# Shaping a nanobody to the strands of Prp

A surface of β-strands poses a chemical puzzle: greasy side chains, charged groups and backbone hydrogen-bonding groups lie close together, and a binder must suit them all at once. Here that surface belongs to Prp, a ribosomal processing cysteine protease from Lactobacillales, and the binder is a nanobody.

Target sequence: MITGTFTRNNRGRIISIEITGHAGFGEEGEDIICAGISTLAYSVLNSIDSLAGFQPIVEIDEVEGGYLYAEMLEDLPQEKVNISQILLESLLVGFKTVKEEYPDYIKIRTINIEE

Starting nanobody: QVQLVESGGGLVQAGGSLRLSCAASGSISEIIVMGWYRQAPGKQREVVATSNSYGYAYYADSVKGRFTISRDNDKNTVDLQMNNLKPEDTADYYCRALIVRSDGSAGIYWGQGTQVTVSS

This is the structural model for those sequences.
């Protein structure tokens, strides 16, 4: 089971993502889905750097895998915010697309910050 | 309901060490990320180090190798061991956490800050 957690601020902007799970050790379908989700996440993070022009705060388990956390920087110019939000929303669309095809392998969690 | 309380700041000579501590209390269901930010006079607040509940940490480049963050999930605390301190580390240090409250609502919480002054 792969869990994608998307945290939104009170303006609805995605401020962080957390991707956890290699649950179901040895499951053939999960290995392919893990690779797909990882590729989407790295593509979005690299695209934020290349296209929005800033590097998020990133925590990755490079040894074991199965963990990624990324958090957007505060106080960015509006243009950078707009570009990064489109990219982050596209990642969420990707998660939802995979979940529709493979509902037993994907959990999507949304945290909405109040105030 | 939720409070973050910092301690451990003060005045120290260059090359010295300090340990900051932060405790979260109140109606907490989950702490997603907990860590330290700092703000020097006339500068924007910047991340220093953060830790998640799985034990992975982020460090700003300027503090890598000198600072160590540690988190105790049972006590809801995060500590920052600061070694080989430099005058440029002088700032107000703030604890920050993304917390899901017991009622399911979430928020970003900040402590009041603790001053660290590094003299040459």
């Amino acid at each position: 089971m792969i869990t994608g957690t998307f945290t939104r601020n009170n303006r609805g902007r995605i401020i962080s993502i957390e991707i956890t799970g290699h649950a179901g050790f040895g499951e053939e379908g999960e290995d392919i889905i893990c690779a797909g989700i990882s590729t989407l996440a790295y593509s979005v993070l690299n695209s934020i750097d290349s296209l929005a022009g800033f590097q998020p705060i990133v925590e990755i388990d490079e040894v074991e895998g199965g963990y990624l956390y990324a958090e957007m920087l505060e106080d960015l110019p509006q243009e950078k915010v707009n570009i990064s939000q489109i990219l982050l929303e596209s990642l969420l669309v990707g998660f939802k697309t995979v979940k529709e095809e493979y509902p037993d392998y994907i959990k999507i969690r949304t945290i909405n910050i109040e105030e | 309901q939720v409070q973050l309380v910092e301690s451990g700041g003060g005045l120290v000579q260059a090359g010295g060490s300090l340990r900051l501590s932060c405790a979260a209390s109140g109606s907490i269901s989950e702490i997603i990320v907990m860590g330290w930010y700092r703000q020097a006079p006339g500068k924007q607040r910047e991340v220093v180090a953060t830790s998640n509940s799985y034990g992975y940490a982020y460090y700003a480049d300027s503090v890598k190798g000198r600072f160590t963050i540690s988190r105790d999930n049972d006590k809801n605390t995060v500590d920052l061991q600061m070694n080989n301190l430099k005058p440029e580390d002088t700032a107000d240090y703030y604890c920050r956490a993304l917390i899901v409250r017991s009622d399911g609502s979430a928020g970003i919480y900040w402590g009041q800050g603790t001053q660290v002054t590094v003299s040459s």

All structures and effects described here come from computation, not from experiment. Residues are numbered sequentially along each chain, without an antibody numbering scheme. Each candidate is made from the best design so far and compared with it, and substitutions always belong to the nanobody.

## The CDR2 and CDR3 loops

What does Asn52Phe + Tyr56Lys do in CDR2?

Result: The modelled interaction gets weaker, and no reliable pose emerges. Asn52 originally hydrogen-bonds to Prp's Glu59 and Tyr67, which phenylalanine's side chain cannot do. Tyr56 lies against Prp's Asp61 and Tyr67, hydrogen-bonding to the former. Either substitution could be responsible.

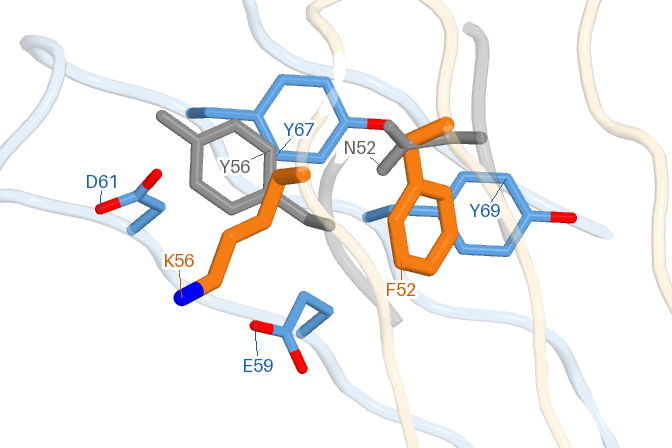
Asn52Phe + Tyr56Lys near Prp's Glu59, Asp61 and Tyr67, with old side chains gray, new ones orange and target residues blue. Here and below, any dashes link polar atoms that lie close in one sampled model; the discussion ignores those that don't recur across predictions.

How does Val100Phe fare in CDR3?

Result: It is predicted to be severely damaging. Val100 rests against Prp's Ile111, and the aromatic ring may be too bulky there, though the candidate's placement is too uncertain to tell.

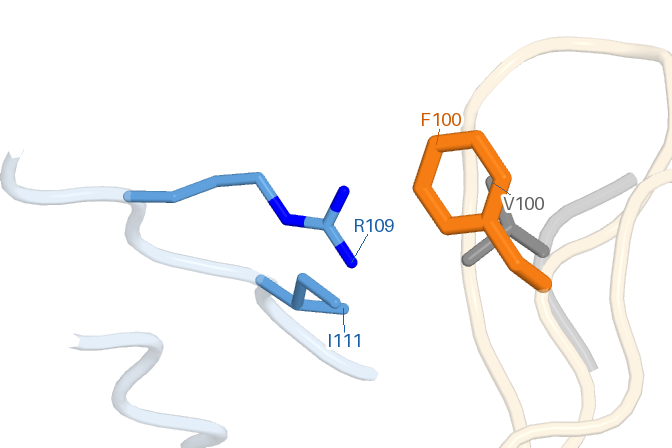
Val100Phe near Prp's Arg109 and Ile111.

What follows from Leu98Val + Ala106Asp, also in CDR3?

Result: Predicted binding is greatly impaired, again without a dependable pose. Leu98 touches Prp's Thr7 and Ile113, while Ala106 pairs backbone to backbone with Prp's Glu114. Shorter reach or added negative charge might each contribute.

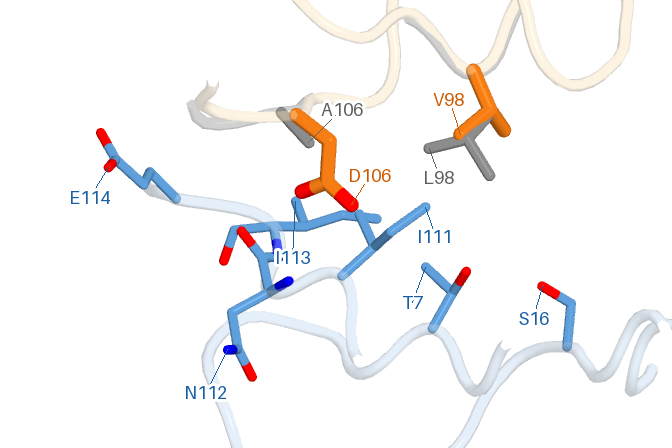
Leu98Val + Ala106Asp laid onto the earlier design's pose, near Prp's Thr7, Ile113 and Glu114.

What about Ala106Gly?

Result: The modelled interaction gets stronger, and Gly106 is kept. Its backbone now hydrogen-bonds to Prp's Asn112 as well as Glu114. Nanobody Arg101 also bonds to that glutamate's backbone and Ile32 meets Prp's Tyr69, although Leu98 and Ile108 leave Prp's Ile113. Removing the methyl group plausibly lets the backbones pair more closely.

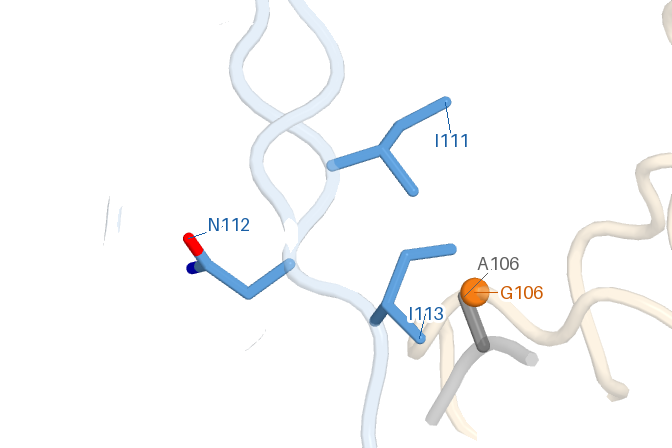
Ala106Gly beside Prp's Ile111, Asn112 and Ile113.

How does CDR2 respond to Asn52Ser?

Result: This substitution is predicted to improve binding and is carried forward. Serine preserves asparagine's contacts with Prp's Glu59 and Tyr67 and adds a hydrogen bond from its backbone to Glu59. A shorter polar side chain may let the loop settle closer.

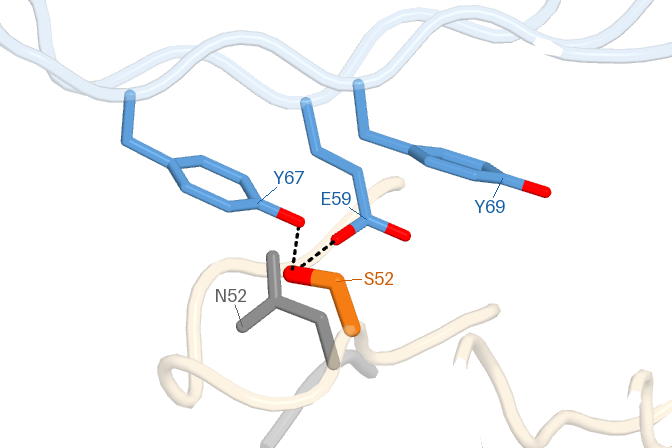
Asn52Ser among Prp's Glu59, Tyr67 and Tyr69.

What happens in CDR3 with Gly106Asp?

Result: The modelled interaction becomes much weaker. Aspartate touches Prp's Ile111 and retains the backbone bond to Glu114, but loses the one to Asn112. Nanobody Val100 and Arg101 also lose contacts. Both alanine and aspartate lack the Asn112 bond, suggesting that a side chain here obstructs backbone pairing.

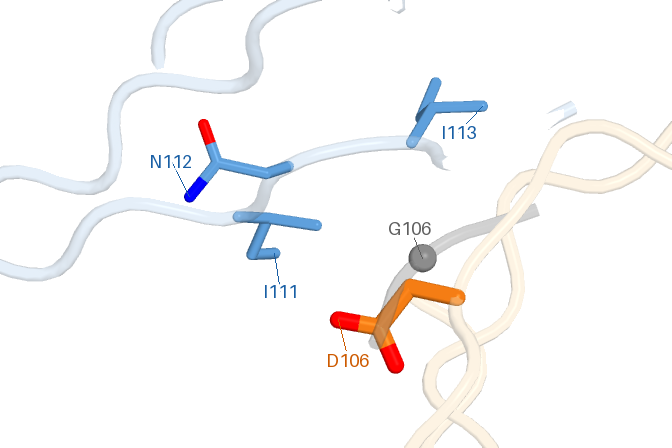
Gly106Asp beside Prp's Ile111, Asn112 and Ile113.

## CDR1 and CDR2 across the target's strands

What is the effect of Ile32Leu + Tyr58Arg?

Result: The pair is predicted to be highly damaging. In CDR1, leucine gives up isoleucine's packing against Prp's Tyr69 and Ile111. In CDR2, arginine still touches Prp's Ile57, as tyrosine does, but nanobody Ser52 loses its backbone bond to Prp's Glu59. This candidate cannot separate the two effects.

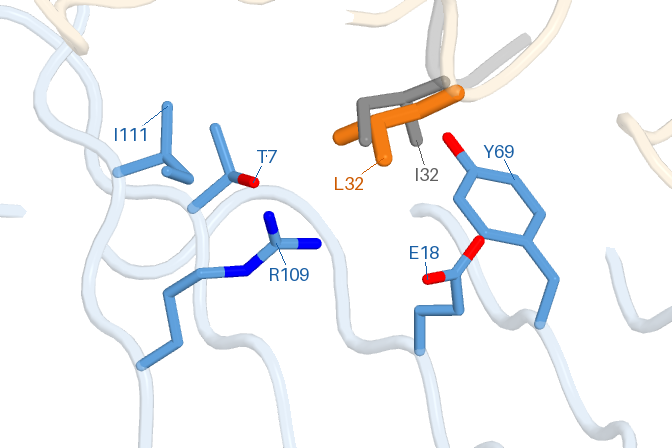
Ile32Leu near Prp's Tyr69, Arg109 and Ile111.

What does Ser51Lys do in CDR2?

Result: It is predicted to be tolerated, with no clear gain, so Ser51 stays. Both residues only graze Prp's Glu59, and lysine forms no salt bridge. Nearby, nanobody Ser52, Ser53 and Tyr56 gain contacts, while Tyr54 and Tyr56 shed some packing.

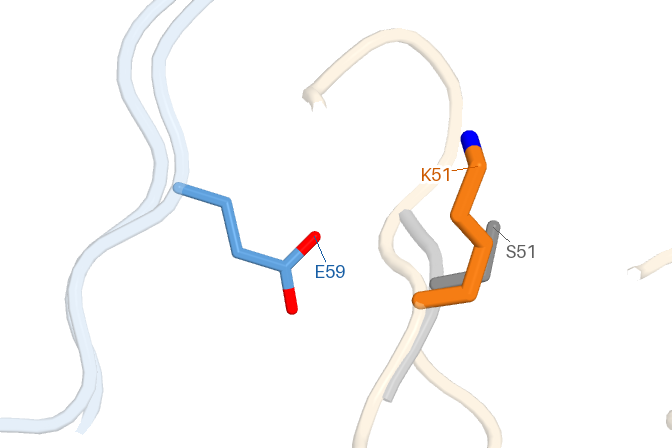
Ser51Lys near Prp's Glu59.

How does CDR1 take Val33Arg?

Result: Predicted binding suffers badly. Arginine keeps valine's contact with Prp's Tyr69 and adds a hydrogen bond to Tyr67. However, nanobody Ile32 loses Prp's Tyr69, and Thr50 loses its bond to Prp's Glu59. The long side chain probably disturbs its neighbors.

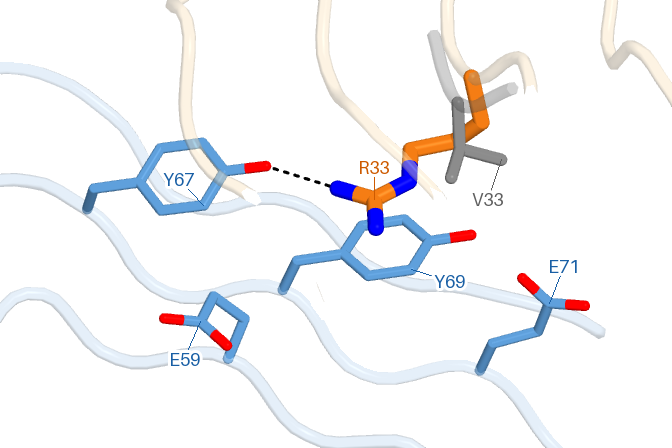
Val33Arg among Prp's Glu59, Tyr67, Tyr69 and Glu71.

And Ala57Pro, in CDR2?

Result: Proline is predicted to be advantageous and is retained. Like alanine, it hardly meets Prp's Glu59. Nanobody Ser52 gains packing against Prp's Tyr69, and the backbones of Ser53 and Tyr56 bond to Prp's Tyr67 and Ile60, while Tyr56 releases Prp's Asp61. Ser51Lys makes the same gains without benefit, so contacts alone do not explain this. Proline may stiffen the loop in a useful shape.

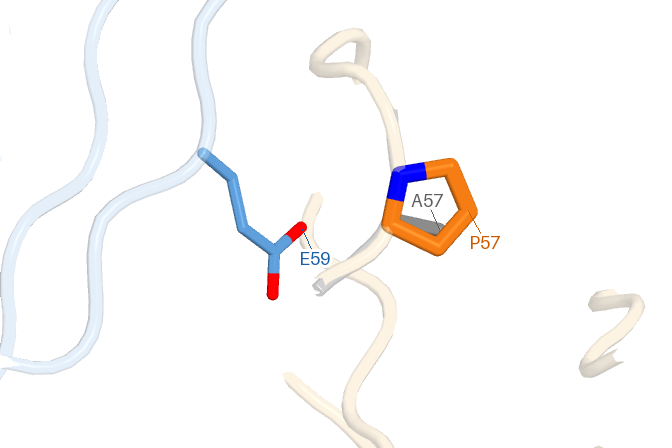
Ala57Pro near Prp's Glu59.

What does Ile32Leu do by itself?

Result: The modelled interaction is essentially unchanged, and Ile32 remains. Leucine again loses the packing against Prp's Tyr69 and Ile111, so those contacts appear dispensable. This points to Tyr58Arg, or the combination, in the earlier pair, although the surrounding design now differs.

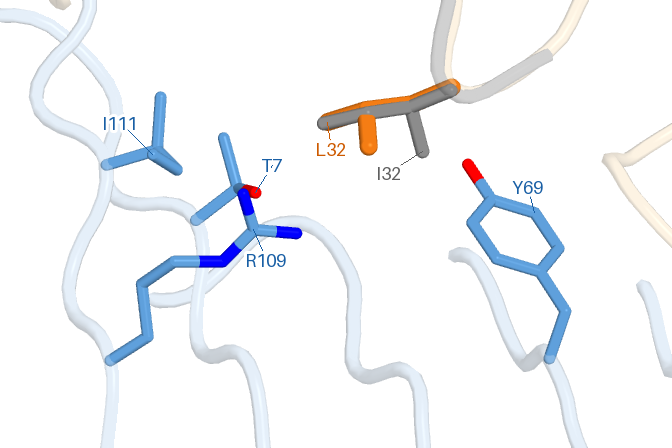
Ile32Leu near Prp's Thr7, Tyr69, Arg109 and Ile111.

How does Thr50Lys fare in CDR2?

Result: It is predicted to impair binding severely. Lysine trades threonine's hydrogen bond to Prp's Glu59 for a salt bridge with Glu71. Meanwhile nanobody Val47, Tyr56 and Tyr58 lose contacts with Prp's Ile57, Ile60 and Glu59, respectively. The new charge pair apparently cannot repay the poorer fit along this strand.

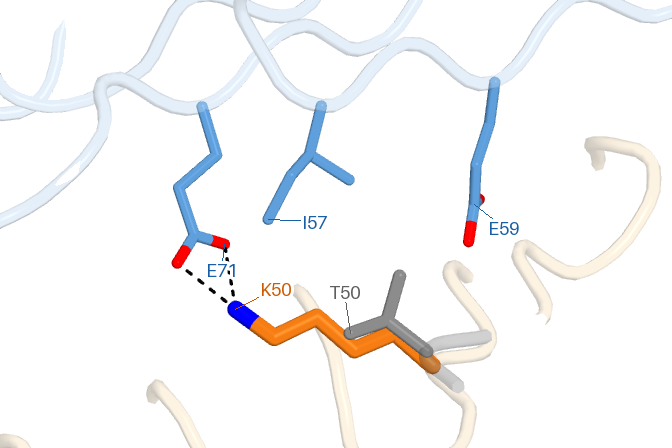
Thr50Lys among Prp's Ile57, Glu59 and Glu71.

What comes of Glu30Asp + Ile32Leu in CDR1?

Result: The modelled interaction gets far weaker. Aspartate, one carbon shorter, loses glutamate's salt bridge with Prp's Arg109, and leucine loosens its packing as before. Since Ile32Leu alone is neutral, the lost bridge is the likelier cause, perhaps compounded by the looser packing.

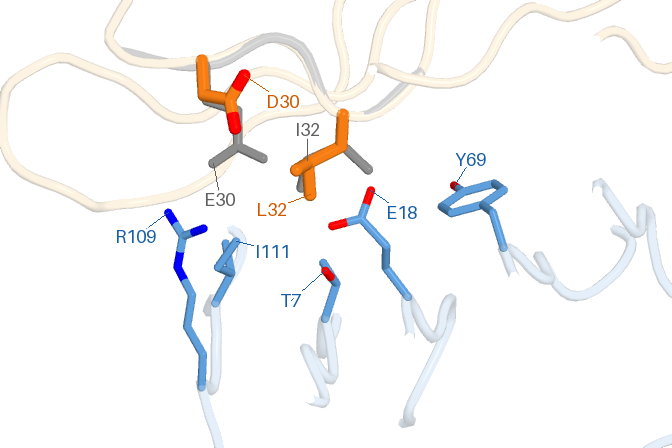
Glu30Asp + Ile32Leu near Prp's Glu18, Arg109 and Ile111.

## The CDR3 flank and the CDR2 turn

What does Ile108Glu do in CDR3?

Result: Predicted binding hardly changes, and the candidate is set aside. Both side chains only brush Prp's Ile113, which may explain why a charge is tolerated. Nanobody Leu98 shifts from Prp's Thr7 to Ile15, and Arg96 loses its salt bridge with Prp's Glu74.

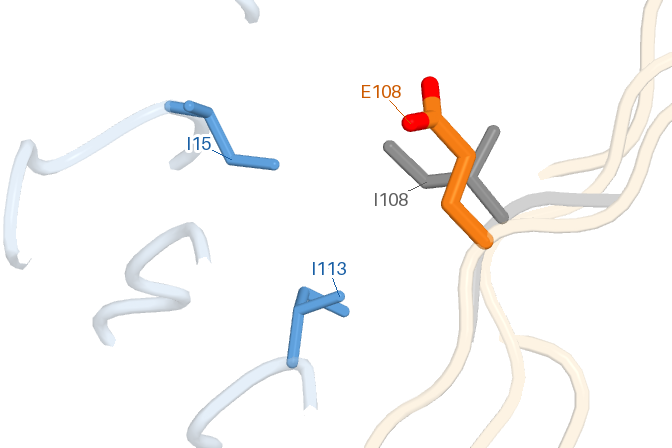
Ile108Glu near Prp's Ile15 and Ile113.

What about Tyr54Gly + Ile108Glu?

Result: The modelled interaction strengthens, and both substitutions are kept. In CDR2, glycine replaces ring packing against Prp's Tyr67 with a backbone hydrogen bond to it. Nanobody Tyr56 regains its bond to Prp's Asp61, and Thr50 meets Prp's Ile57. Glu108 sits near the like charge of Prp's Glu74 and is neutral alone, so the gain probably involves glycine easing the turn.

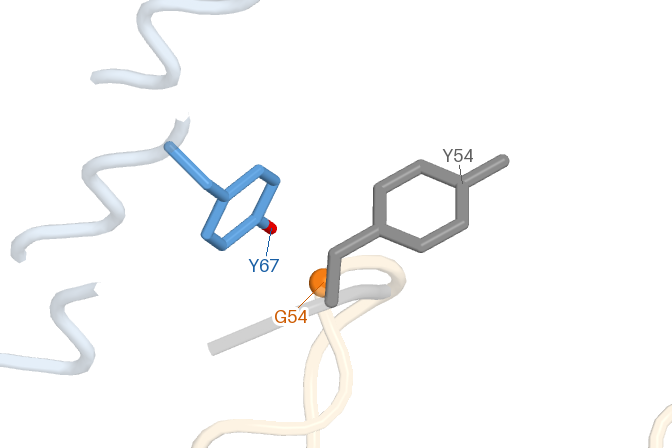
Tyr54Gly beside Prp's Tyr67.

How does Ser53Tyr + Leu98Arg turn out?

Result: It is predicted to be very damaging, leaving no trustworthy pose. Ser53 in CDR2 hydrogen-bonds to Prp's Glu18 and Tyr67, while Leu98 in CDR3 lies against Prp's Ile15. A rigid ring in the turn or a charge at the greasy contact could be to blame.

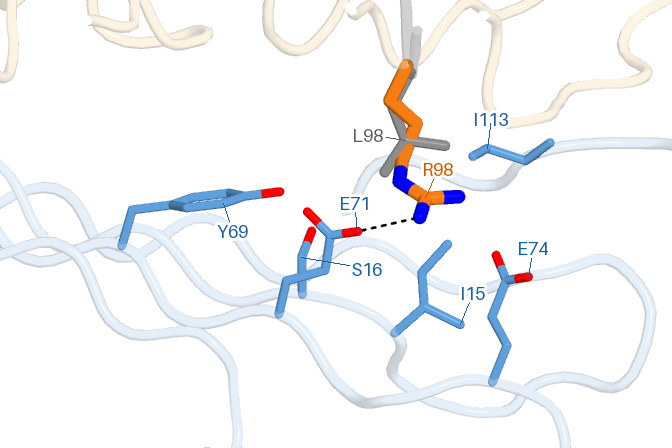
Leu98Arg near Prp's Ile15, Tyr69, Glu71 and Ile113.

What is the effect of Arg101Leu in CDR3?

Result: Leucine is predicted to be tolerated but offers no advantage, so Arg101 stays. Arginine's hydrogen bond to the backbone of Prp's Glu114 disappears, with no lasting contact in its place. That bond seems to contribute little.

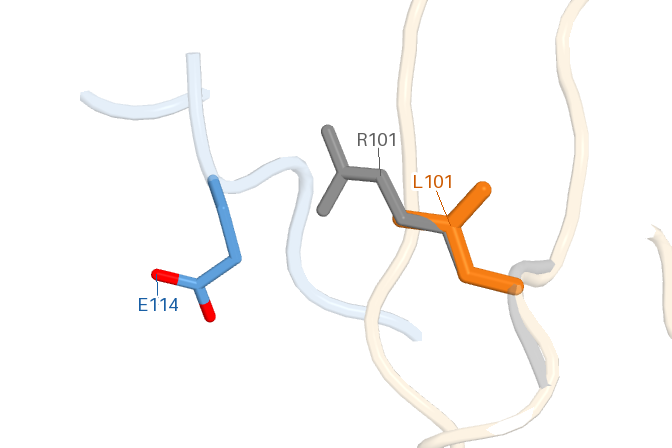
Arg101Leu near Prp's Glu114.

## CDR2 beside the target's Glu18 and Tyr67

What does Ser52Met + Ser53His do?

Result: Modelled binding weakens sharply. Methionine packs against Prp's Glu18, Tyr67 and Tyr69 but loses serine's side-chain bonds to Glu59 and Tyr67. Histidine keeps a bond to Prp's Glu18, yet both it and nanobody Gly54 lose hydrogen bonding to Prp's Tyr67. Together, the larger residues seem to disrupt a close polar network.

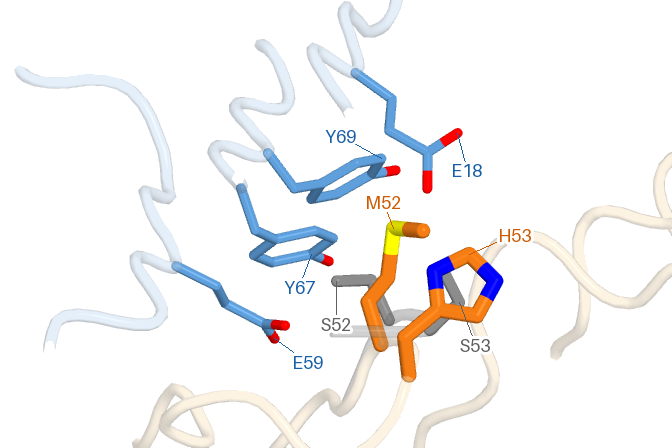
Ser52Met + Ser53His among Prp's Glu18, Glu59, Tyr67 and Tyr69.

How does Ser53Arg compare?

Result: The modelled interaction stays about level, so Ser53 is retained. Arginine forms a salt bridge with Prp's Glu18 and preserves the backbone bond to Tyr67. It also loses serine's side-chain bond to that tyrosine and approaches Prp's positive Arg109, so gains and costs may cancel.

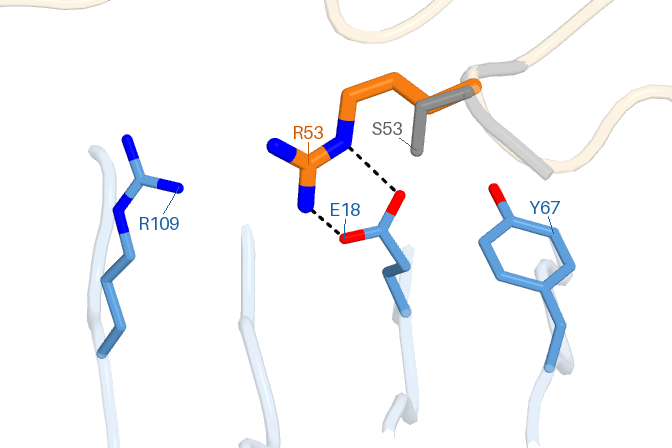
Ser53Arg among Prp's Glu18, Tyr67 and Arg109.

## What Prp wants from a binder

The best design overall carries Asn52Ser + Tyr54Gly + Ala57Pro + Ala106Gly + Ile108Glu. It is predicted to bind far better than the starting nanobody, and its interface is modelled with confidence.

Final nanobody: QVQLVESGGGLVQAGGSLRLSCAASGSISEIIVMGWYRQAPGKQREVVATSSSGGYPYYADSVKGRFTISRDNDKNTVDLQMNNLKPEDTADYYCRALIVRSDGSGGEYWGQGTQVTVSS

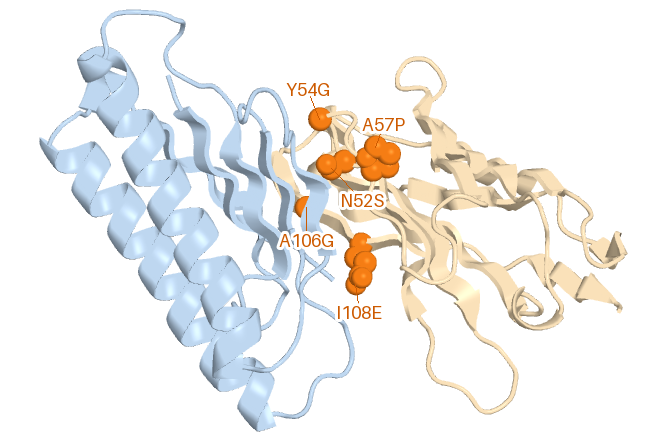
The final complex, with Prp pale blue, the nanobody pale orange and side chains that differ from the start as orange spheres.

The predictions favor small residues where the nanobody's backbone approaches the target. In CDR2, Thr50, Ser52, Ser53 and Gly54 supply hydrogen bonds to Prp's Glu18, Glu59 and Tyr67, with Pro57 perhaps steadying the loop. In CDR3, Gly106 pairs with the backbone of Prp's Asn112 and Glu114.

Around these bonds, the models favor keeping compact hydrophobic side chains: Val33 against Prp's Tyr69, Val100 against Prp's Ile111 and, less certainly, Leu98 against Prp's Ile15. Tyr56 and Tyr58 cover the target's stretch from Ile57 to Asp61, though neither is varied alone. Nanobody position 30 appears to need glutamate's length to reach Prp's Arg109.

Nanobody positions 32, 51, 53, 101 and 108 each accept at least one alternative with little predicted effect. The things to avoid are long cations at 33 and 50, an aromatic ring at 100, aspartate at 106 and probably bulk at 52. On this target, a new contact is a poor predicted trade when it dislodges those around it.